Designing an antibody Fv against a bacterial DUF427 domain-containing protein

Target (residues unprefixed): MTAPGHPHAIHIEPNPNRVRVMFNGTVIADTRRALVLREGPLPPAQYIPREDVAMAFLRPTTHSTHCPFKGDASYFTVSVDGRTAENAVWTYQAPLLAVADIKDYVAFYPEKMDAIEELPPSA

Starting Fv (heavy chain H:, light chain L:, each numbered sequentially): VH: QVELVQSGAEVKKPGESLKISCKGSGYSKYRLVLGWVRQAPGKGLEWMGIISIRRGMKRYSPSFQGQVTISADKSISTAYLQWSSLKASDTAMYYCARLVFLIEGGYFDYWGQGTLVTVSS VL: DIALTQPASVSGSPGQSITISCTGTSSEVGEDFLVSWYQQHPGKAPKLMIYENSERASGVSNRFSGSKSGNTASLTISGLQAEDEADYYCSSYDVSRERAVFGGGTKLTVL

Backbone model:
Amino acid sequence: MTAPGHPHAIHIEPNPNRVRVMFNGTVIADTRRALVLREGPLPPAQYIPREDVAMAFLRPTTHSTHCPFKGDASYFTVSVDGRTAENAVWTYQAPLLAVADIKDYVAFYPEKMDAIEELPPSA
Amino acid sequence: QVELVQSGAEVKKPGESLKISCKGSGYSKYRLVLGWVRQAPGKGLEWMGIISIRRGMKRYSPSFQGQVTISADKSISTAYLQWSSLKASDTAMYYCARLVFLIEGGYFDYWGQGTLVTVSS
Amino acid sequence: DIALTQPASVSGSPGQSITISCTGTSSEVGEDFLVSWYQQHPGKAPKLMIYENSERASGVSNRFSGSKSGNTASLTISGLQAEDEADYYCSSYDVSRERAVFGGGTKLTVL
Repeated sequence: MTAPGHPHAIHIEPNPNRVRVMFNGTVIADTRRALVLREGPLPPAQYIPREDVAMAFLRPTTHSTHCPFKGDASYFTVSVDGRTAENAVWTYQAPLLAVADIKDYVAFYPEKMDAIEELPPSA
Repeated sequence: QVELVQSGAEVKKPGESLKISCKGSGYSKYRLVLGWVRQAPGKGLEWMGIISIRRGMKRYSPSFQGQVTISADKSISTAYLQWSSLKASDTAMYYCARLVFLIEGGYFDYWGQGTLVTVSS
Repeated sequence: DIALTQPASVSGSPGQSITISCTGTSSEVGEDFLVSWYQQHPGKAPKLMIYENSERASGVSNRFSGSKSGNTASLTISGLQAEDEADYYCSSYDVSRERAVFGGGTKLTVL
């Protein structure tokens, strides 16, 4: 079996921890159901179901990127009380089967948020 | 560990319908993608298609598109392969196998025991 | 799509080494595909032997080794034993097209 972090590995697993996303004094996502995507040696990405995201703060944009093994990502800009983070959130609406489990989840760029916290499940 | 258990052998006549199953156990339900592979008597392995059990997303080999239906029931971790009207040429061993993805490819790490389907008048 | 070509048969004597080739032929792909190898004894399901061109699956003897150079992958079996007599298939999965392919299979006879 291919281990997480292997140069060629793709691995999705549930995150047992609570994940919170903060922007401009507001919790814009708070979930106990995040999925962690690991792509070879890359840092893991936290994928959050939209039910646990304050989607009203997210505005879709026309920006798009392509990954040969995930498909086409579309993007949102975050806006809270006049402060914005442009194209700070991505999602795969029609992912390839290699990452089918993240379909319609959203992920945040850590550097464009005030914080992305992982808290113990009891918190 | 991971096990894929397939339904038993079938003897059918042309024109009859059939649904065979592959139940997985001992695995994480995330990234459970099962492939169906056909092997006609005395012949090689032919990939038929794949399905994500959790999300129901599927792909068919061009050779089998429209010939069979692949489906899944995630509540019991089971994939299905189904014919609406069997032909004698459908006589084969049918395997399910778990597909493990890599960035540049994939491979089938666990295989079911096979389901022999015999279609004859 | 990629097509994989294998010799129909190979043979060797107990204790010898043999190599089974698997050549990718396609107008649309280069030499970057990854190959896996499967052993199938008569009446049995295939068993994964090698993945990622050269990685041995869990529990597979180190007598089995894989390599790939350009568009040709090779499975080498050293110290042939009677139980190695089986059919061997190479395979590749194209992630972007979401399609798998198997080679035609190679029958290994141990004489």

All structures and binding effects described here are computed predictions, not measurements.

1. H:R31 touches I12 and hydrogen-bonds to I10 and D101, while H:R54 bonds to Y105 and salt-bridges D101. What do H:R31P and H:R54P do, along with L:L34V outside the interface? They are predicted to impair binding severely, so the starting design remains the current lead. No reliable pose emerges. Proline cannot replace arginine's side-chain bonds and may distort both loops.

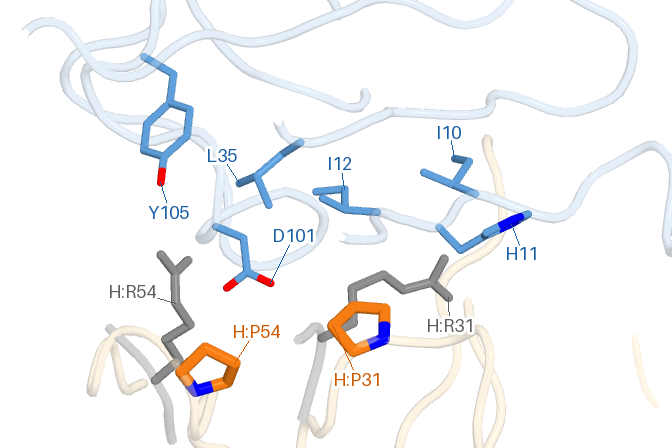
H:R31P and H:R54P near I10, I12, D101 and Y105, with old side chains gray, new ones orange and target residues blue. These views use one predicted model apiece and draw its polar contacts as dashes; a bond that most other predictions lack is treated as absent in the text.

2. Beside H:R54, H:R55 bonds to the backbone of A100, D101 and K103, and H:M57 rests against P95, L97, A100 and K103. How does a mutant with H:R54I, H:R55Y and H:M57L fare? By the model, it is far less likely to bind. Its placement is uncertain, but losing both arginines plausibly dismantles the bonds around D101.

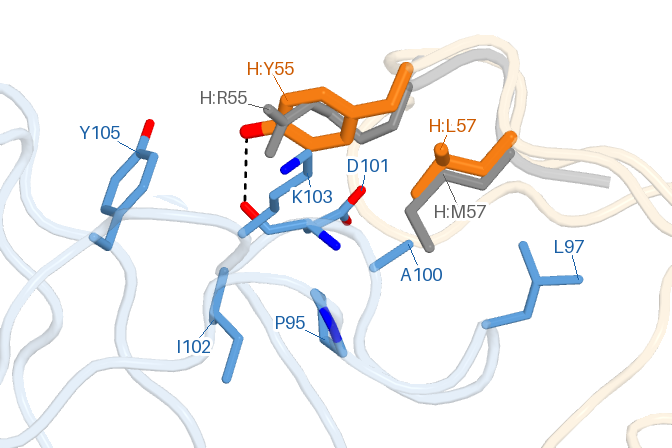
H:R55Y and H:M57L near P95, L97, A100 and K103.

3. H:Y30 lies against P14, L35 and D101, H:R31 bonds to I10, and H:K58 grazes L97. What follows from H:Y30P, H:R31N and H:K58P? Predicted binding suffers greatly, leaving no dependable structure. The shorter side chains at H:30 and H:31 may fall short of the target.

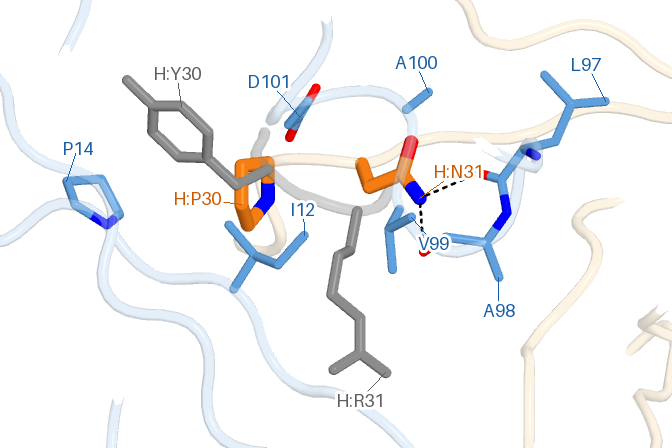
H:R31N and H:Y30P near I12, P14 and D101.

4. What about H:R31L, H:K58Y and L:V95I, where the old residues meet I10, L97 and F69, respectively? These swaps are predicted to improve binding, and all three enter the current lead. H:L31 nestles against I10, H11, I12 and A98, keeping its backbone bond to D101. L:I95 adds A98, while H:Y58 stays peripheral. Broader nonpolar packing probably helps, though no swap is tested alone.

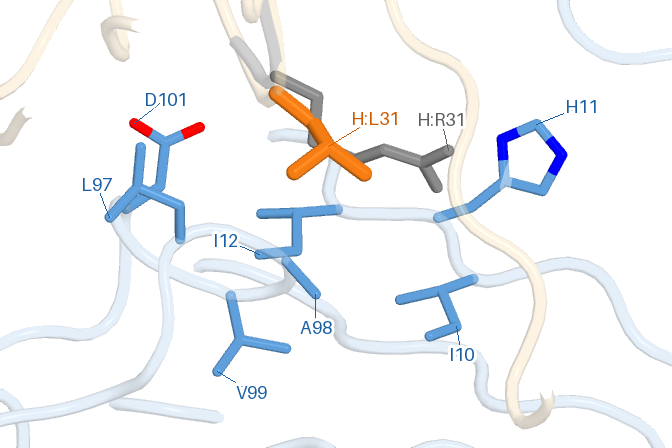
H:R31L near I10, H11, I12 and A98.

5. H:Y30 covers P14, L35 and D101, H:M57 covers P95, L97 and A100, and H:I53 has no stable contact. Do H:Y30F, H:I53V and H:M57A matter? The model makes this mutant less likely to bind. H:F30 only brushes D101, and H:A57 keeps just L97, suggesting that the tyrosine hydroxyl, methionine's reach or both are useful.

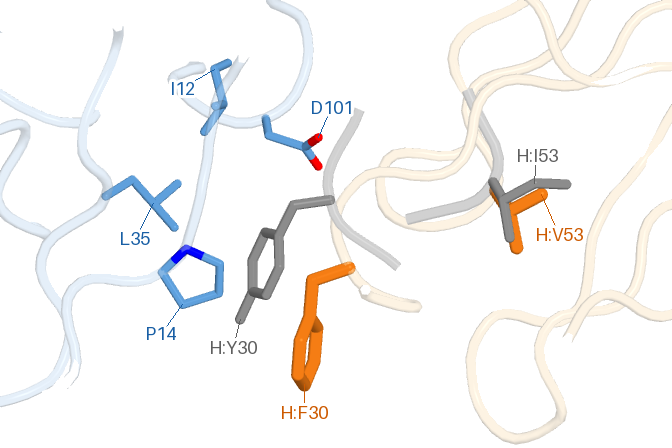
H:Y30F and H:I53V near P14, L35 and D101.

6. What if H:Y30F comes with H:R54K and L:I95G, which alter residues touching D101 and Y105, and F69 and A98, respectively? Binding is predicted to be heavily impaired. H:F30 shifts to H11, H:K54 keeps the salt bridge but loses the hydrogen bonds, and L:G95 leaves F69. Lysine's charge apparently cannot replace arginine's branched set of donors, although all three swaps may contribute.

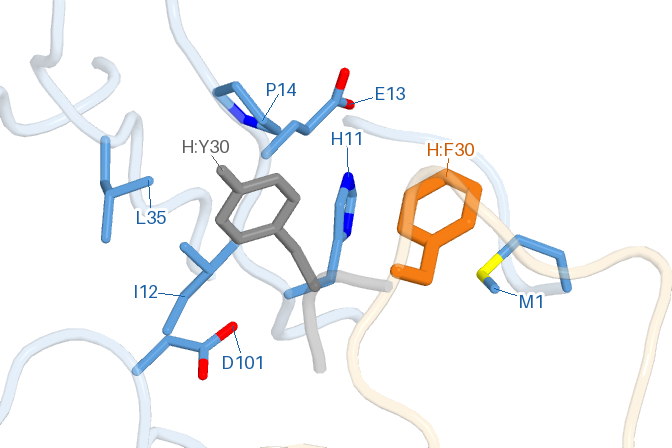
H:Y30F near H11, P14, L35 and D101.

7. H:L31 sits against I10 to I12 and A98, H:R55 bonds to D101 and K103, and H:Y58 skims L97. Where do H:L31F, H:R55W and H:Y58N take the design? It becomes much less likely to bind, by the model. H:F31 moves toward E13 and P14, H:W55 bonds to A100 instead, and H:N58 loses contact. The rings may be too bulky to sit as their predecessors do.

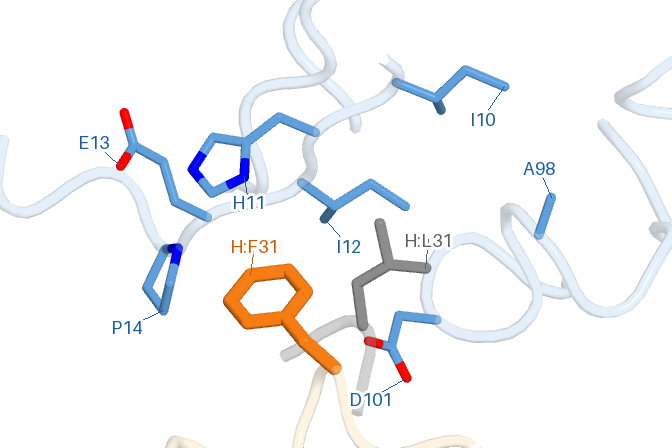
H:L31F near I12, E13 and P14.

8. What does H:L31Q alone do where leucine meets I10, H11, I12 and A98? It is predicted to improve binding and joins the current lead. Glutamine still touches H11 and I12, and adds hydrogen bonds to the backbone of I10, I12 and A98. Its amide likely satisfies exposed backbone groups that leucine can only cover.

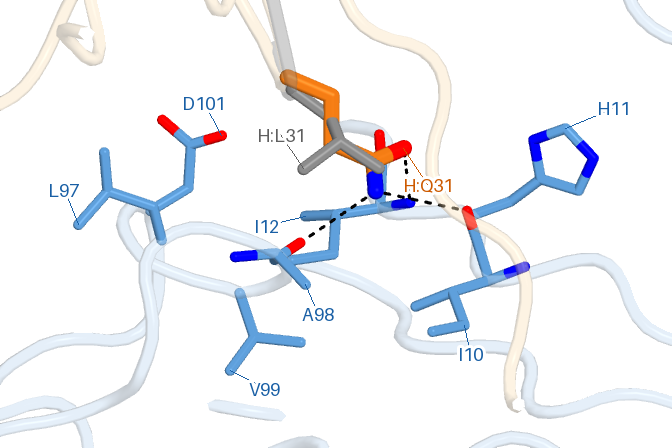
H:L31Q near I10, H11, I12 and A98.

9. H:Y30 leans on P14, L35 and D101, H:R55 holds the backbone of D101 and K103, and H:Y58 borders L97. How do H:Y30A, H:R55P and H:Y58D play out? The model finds binding far less likely and offers no trustworthy pose. Removing both the ring and arginine's donors probably weakens two neighboring anchors.

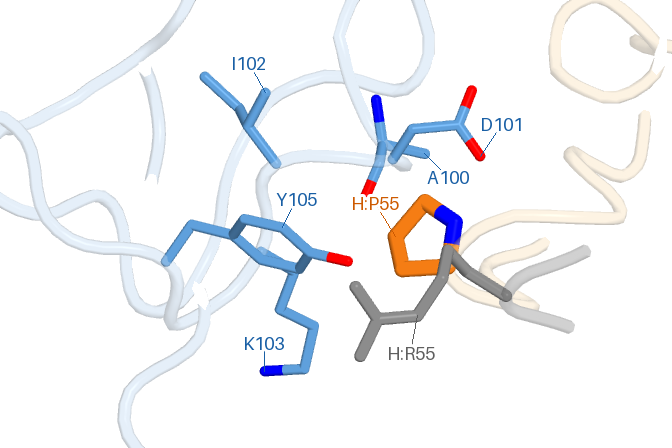
H:R55P, overlaid on the earlier design's pose, near A100, D101 and K103.

10. H:L102 touches H8, H:I103 contacts H8, I10 and F69, and L:E98 bonds to the L97 backbone. What comes of H:L102V, H:I103M and L:E98Y? A large impairment of binding is predicted. Without a reliable structure the cause is unclear, but poorer fit around H8 and loss of the L97 bond are candidates.

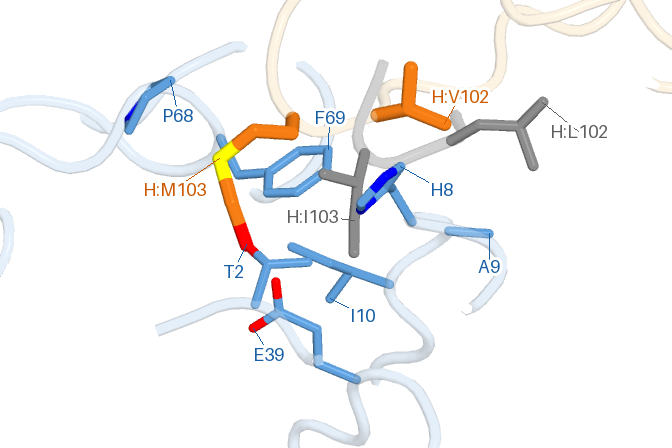
H:I103M and H:L102V near H8, I10 and F69.

11. Suppose H:I103Y replaces that isoleucine, with H:V100Y at a faint T2 contact and L:E28D off the interface: what then? This mutant is far less likely to bind, by the model. H:Y103 keeps its backbone bond to H8 but trades I10 for E39, and H:Q31 loses its bonds to I10 and I12. The added bulk may displace that target strand.

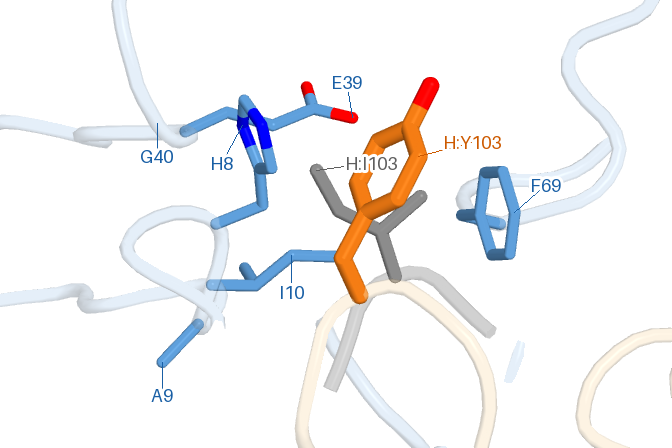
H:I103Y near H8, I10, E39 and F69.

12. H:R54 bonds to D101 and Y105, H:R98 grazes M1, and L:I95 touches F69 and A98. What is the effect of H:R54Y, H:R98M and L:I95H? Together they are predicted to impair binding. H:Y54 hardly reaches D101, H:M98 has no lasting contact, and L:H95 keeps only F69. Losing the salt bridge and hydrogen bonds of H:R54 is the likeliest cost.

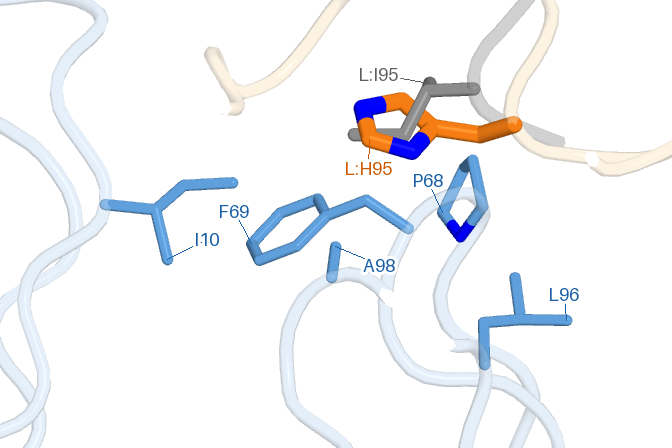
L:I95H near F69 and A98.

13. H:Q31 bonds to I10, I12 and A98, while H:I51 brushes L97 and H:R98 brushes M1. How does the model judge H:Q31F, H:I51W and H:R98I? Binding becomes much less likely in its prediction. H:F31 again settles on I12, E13 and P14, the other two make no stable contact, and H:R55 loses its D101 bond. A ring that cannot replace glutamine's bonds probably contributes.

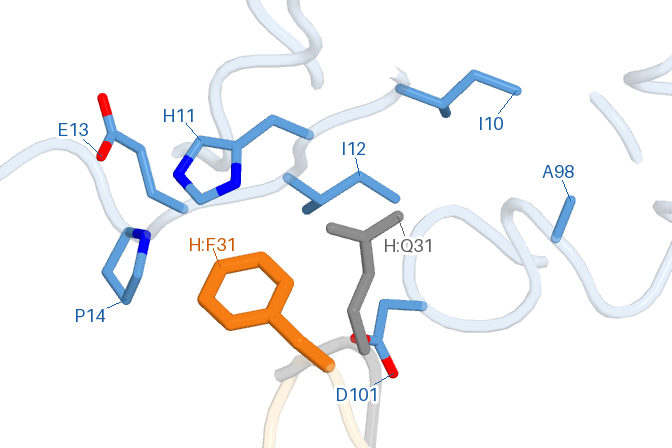
H:Q31F near I10, I12, E13 and P14.

14. H:K29 has no regular partner, H:D109 skims M1, and L:I95 meets F69 and A98. What happens with H:K29E, H:D109I and L:I95N? The mutant is more likely to bind, by the model, and becomes the current lead. H:E29 just reaches D101, H:I109 still skims M1, and L:N95 retains only F69. These contacts do not explain the gain.

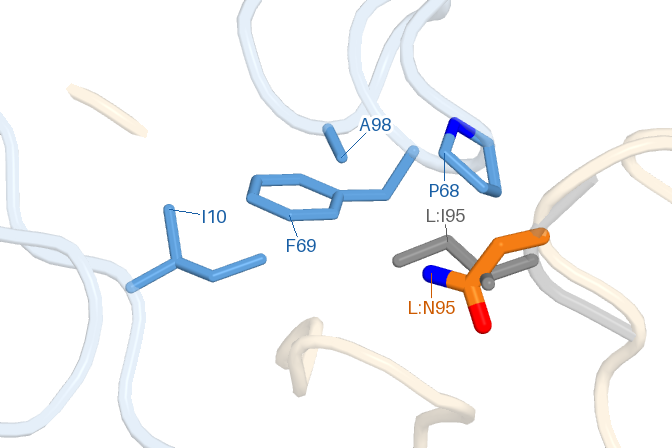
L:I95N near F69 and A98.

15. H:Q31 bonds to I10 and I12, H:M57 spans P95, L97, A100 and K103, and H:Y58 borders L97. What do H:Q31G, H:M57K and H:Y58K bring? They are predicted to impair binding. H:G31 keeps only its backbone bond to D101, H:K58 loses contact, and H:R54 loses its salt bridge. H:K57 bonds to the P95 backbone but packs only against L97. New bonds, including an H:R55 salt bridge to D104, apparently fail to offset the losses.

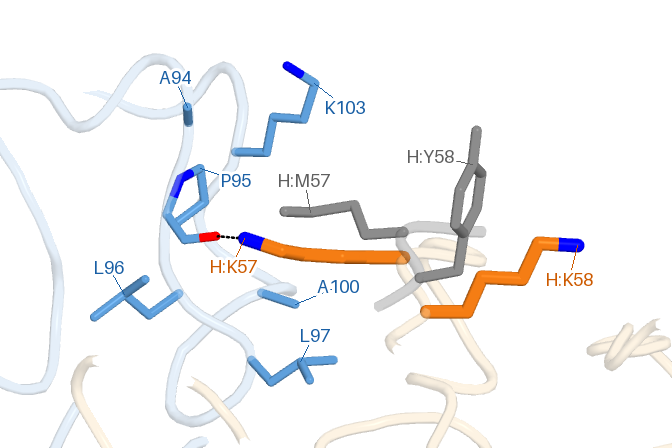
H:M57K and H:Y58K near P95, L97, A100 and K103.

The best design is mutant 14, which carries H:K29E, H:R31Q, H:K58Y, H:D109I and L:V95N. By the model, it is far more likely to bind than the start, and its interface is confidently predicted.

Final Fv: VH: QVELVQSGAEVKKPGESLKISCKGSGYSEYQLVLGWVRQAPGKGLEWMGIISIRRGMYRYSPSFQGQVTISADKSISTAYLQWSSLKASDTAMYYCARLVFLIEGGYFIYWGQGTLVTVSS VL: DIALTQPASVSGSPGQSITISCTGTSSEVGEDFLVSWYQQHPGKAPKLMIYENSERASGVSNRFSGSKSGNTASLTISGLQAEDEADYYCSSYDNSRERAVFGGGTKLTVL

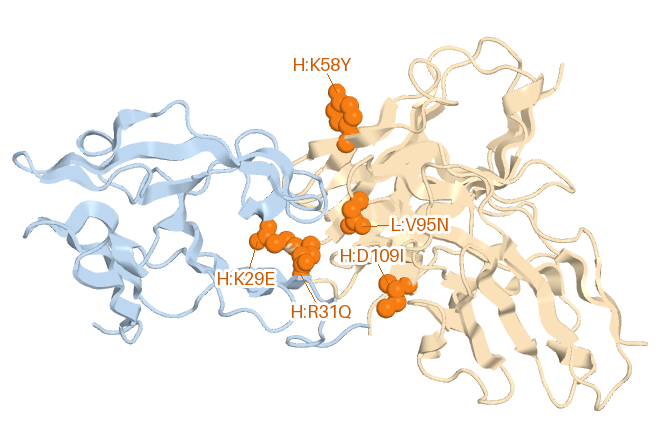
The final complex, with the target pale blue, the binder pale orange and side chains that differ from the start as orange spheres.

The predictions favor a binder that hydrogen-bonds to this target's exposed backbone and packs around those bonds. The clearest preference is at H:31, facing I10 to I12, where glutamine beats leucine in the only single swap.

Combined swaps support keeping arginines at H:54 and H:55 around D101, tyrosine at H:30 against P14 and L35, and a long nonpolar methionine at H:57 across P95 and L97. They also support aliphatic H:L102 and H:I103 by H8, and L:E98 at the L97 backbone. L:95 can meet F69 with either a nonpolar or a polar side chain.

The predictions disfavor mutants with prolines in the contact loops, aromatic rings at H:31, H:54, H:55 or H:103, or contact residues trimmed to alanine or glycine.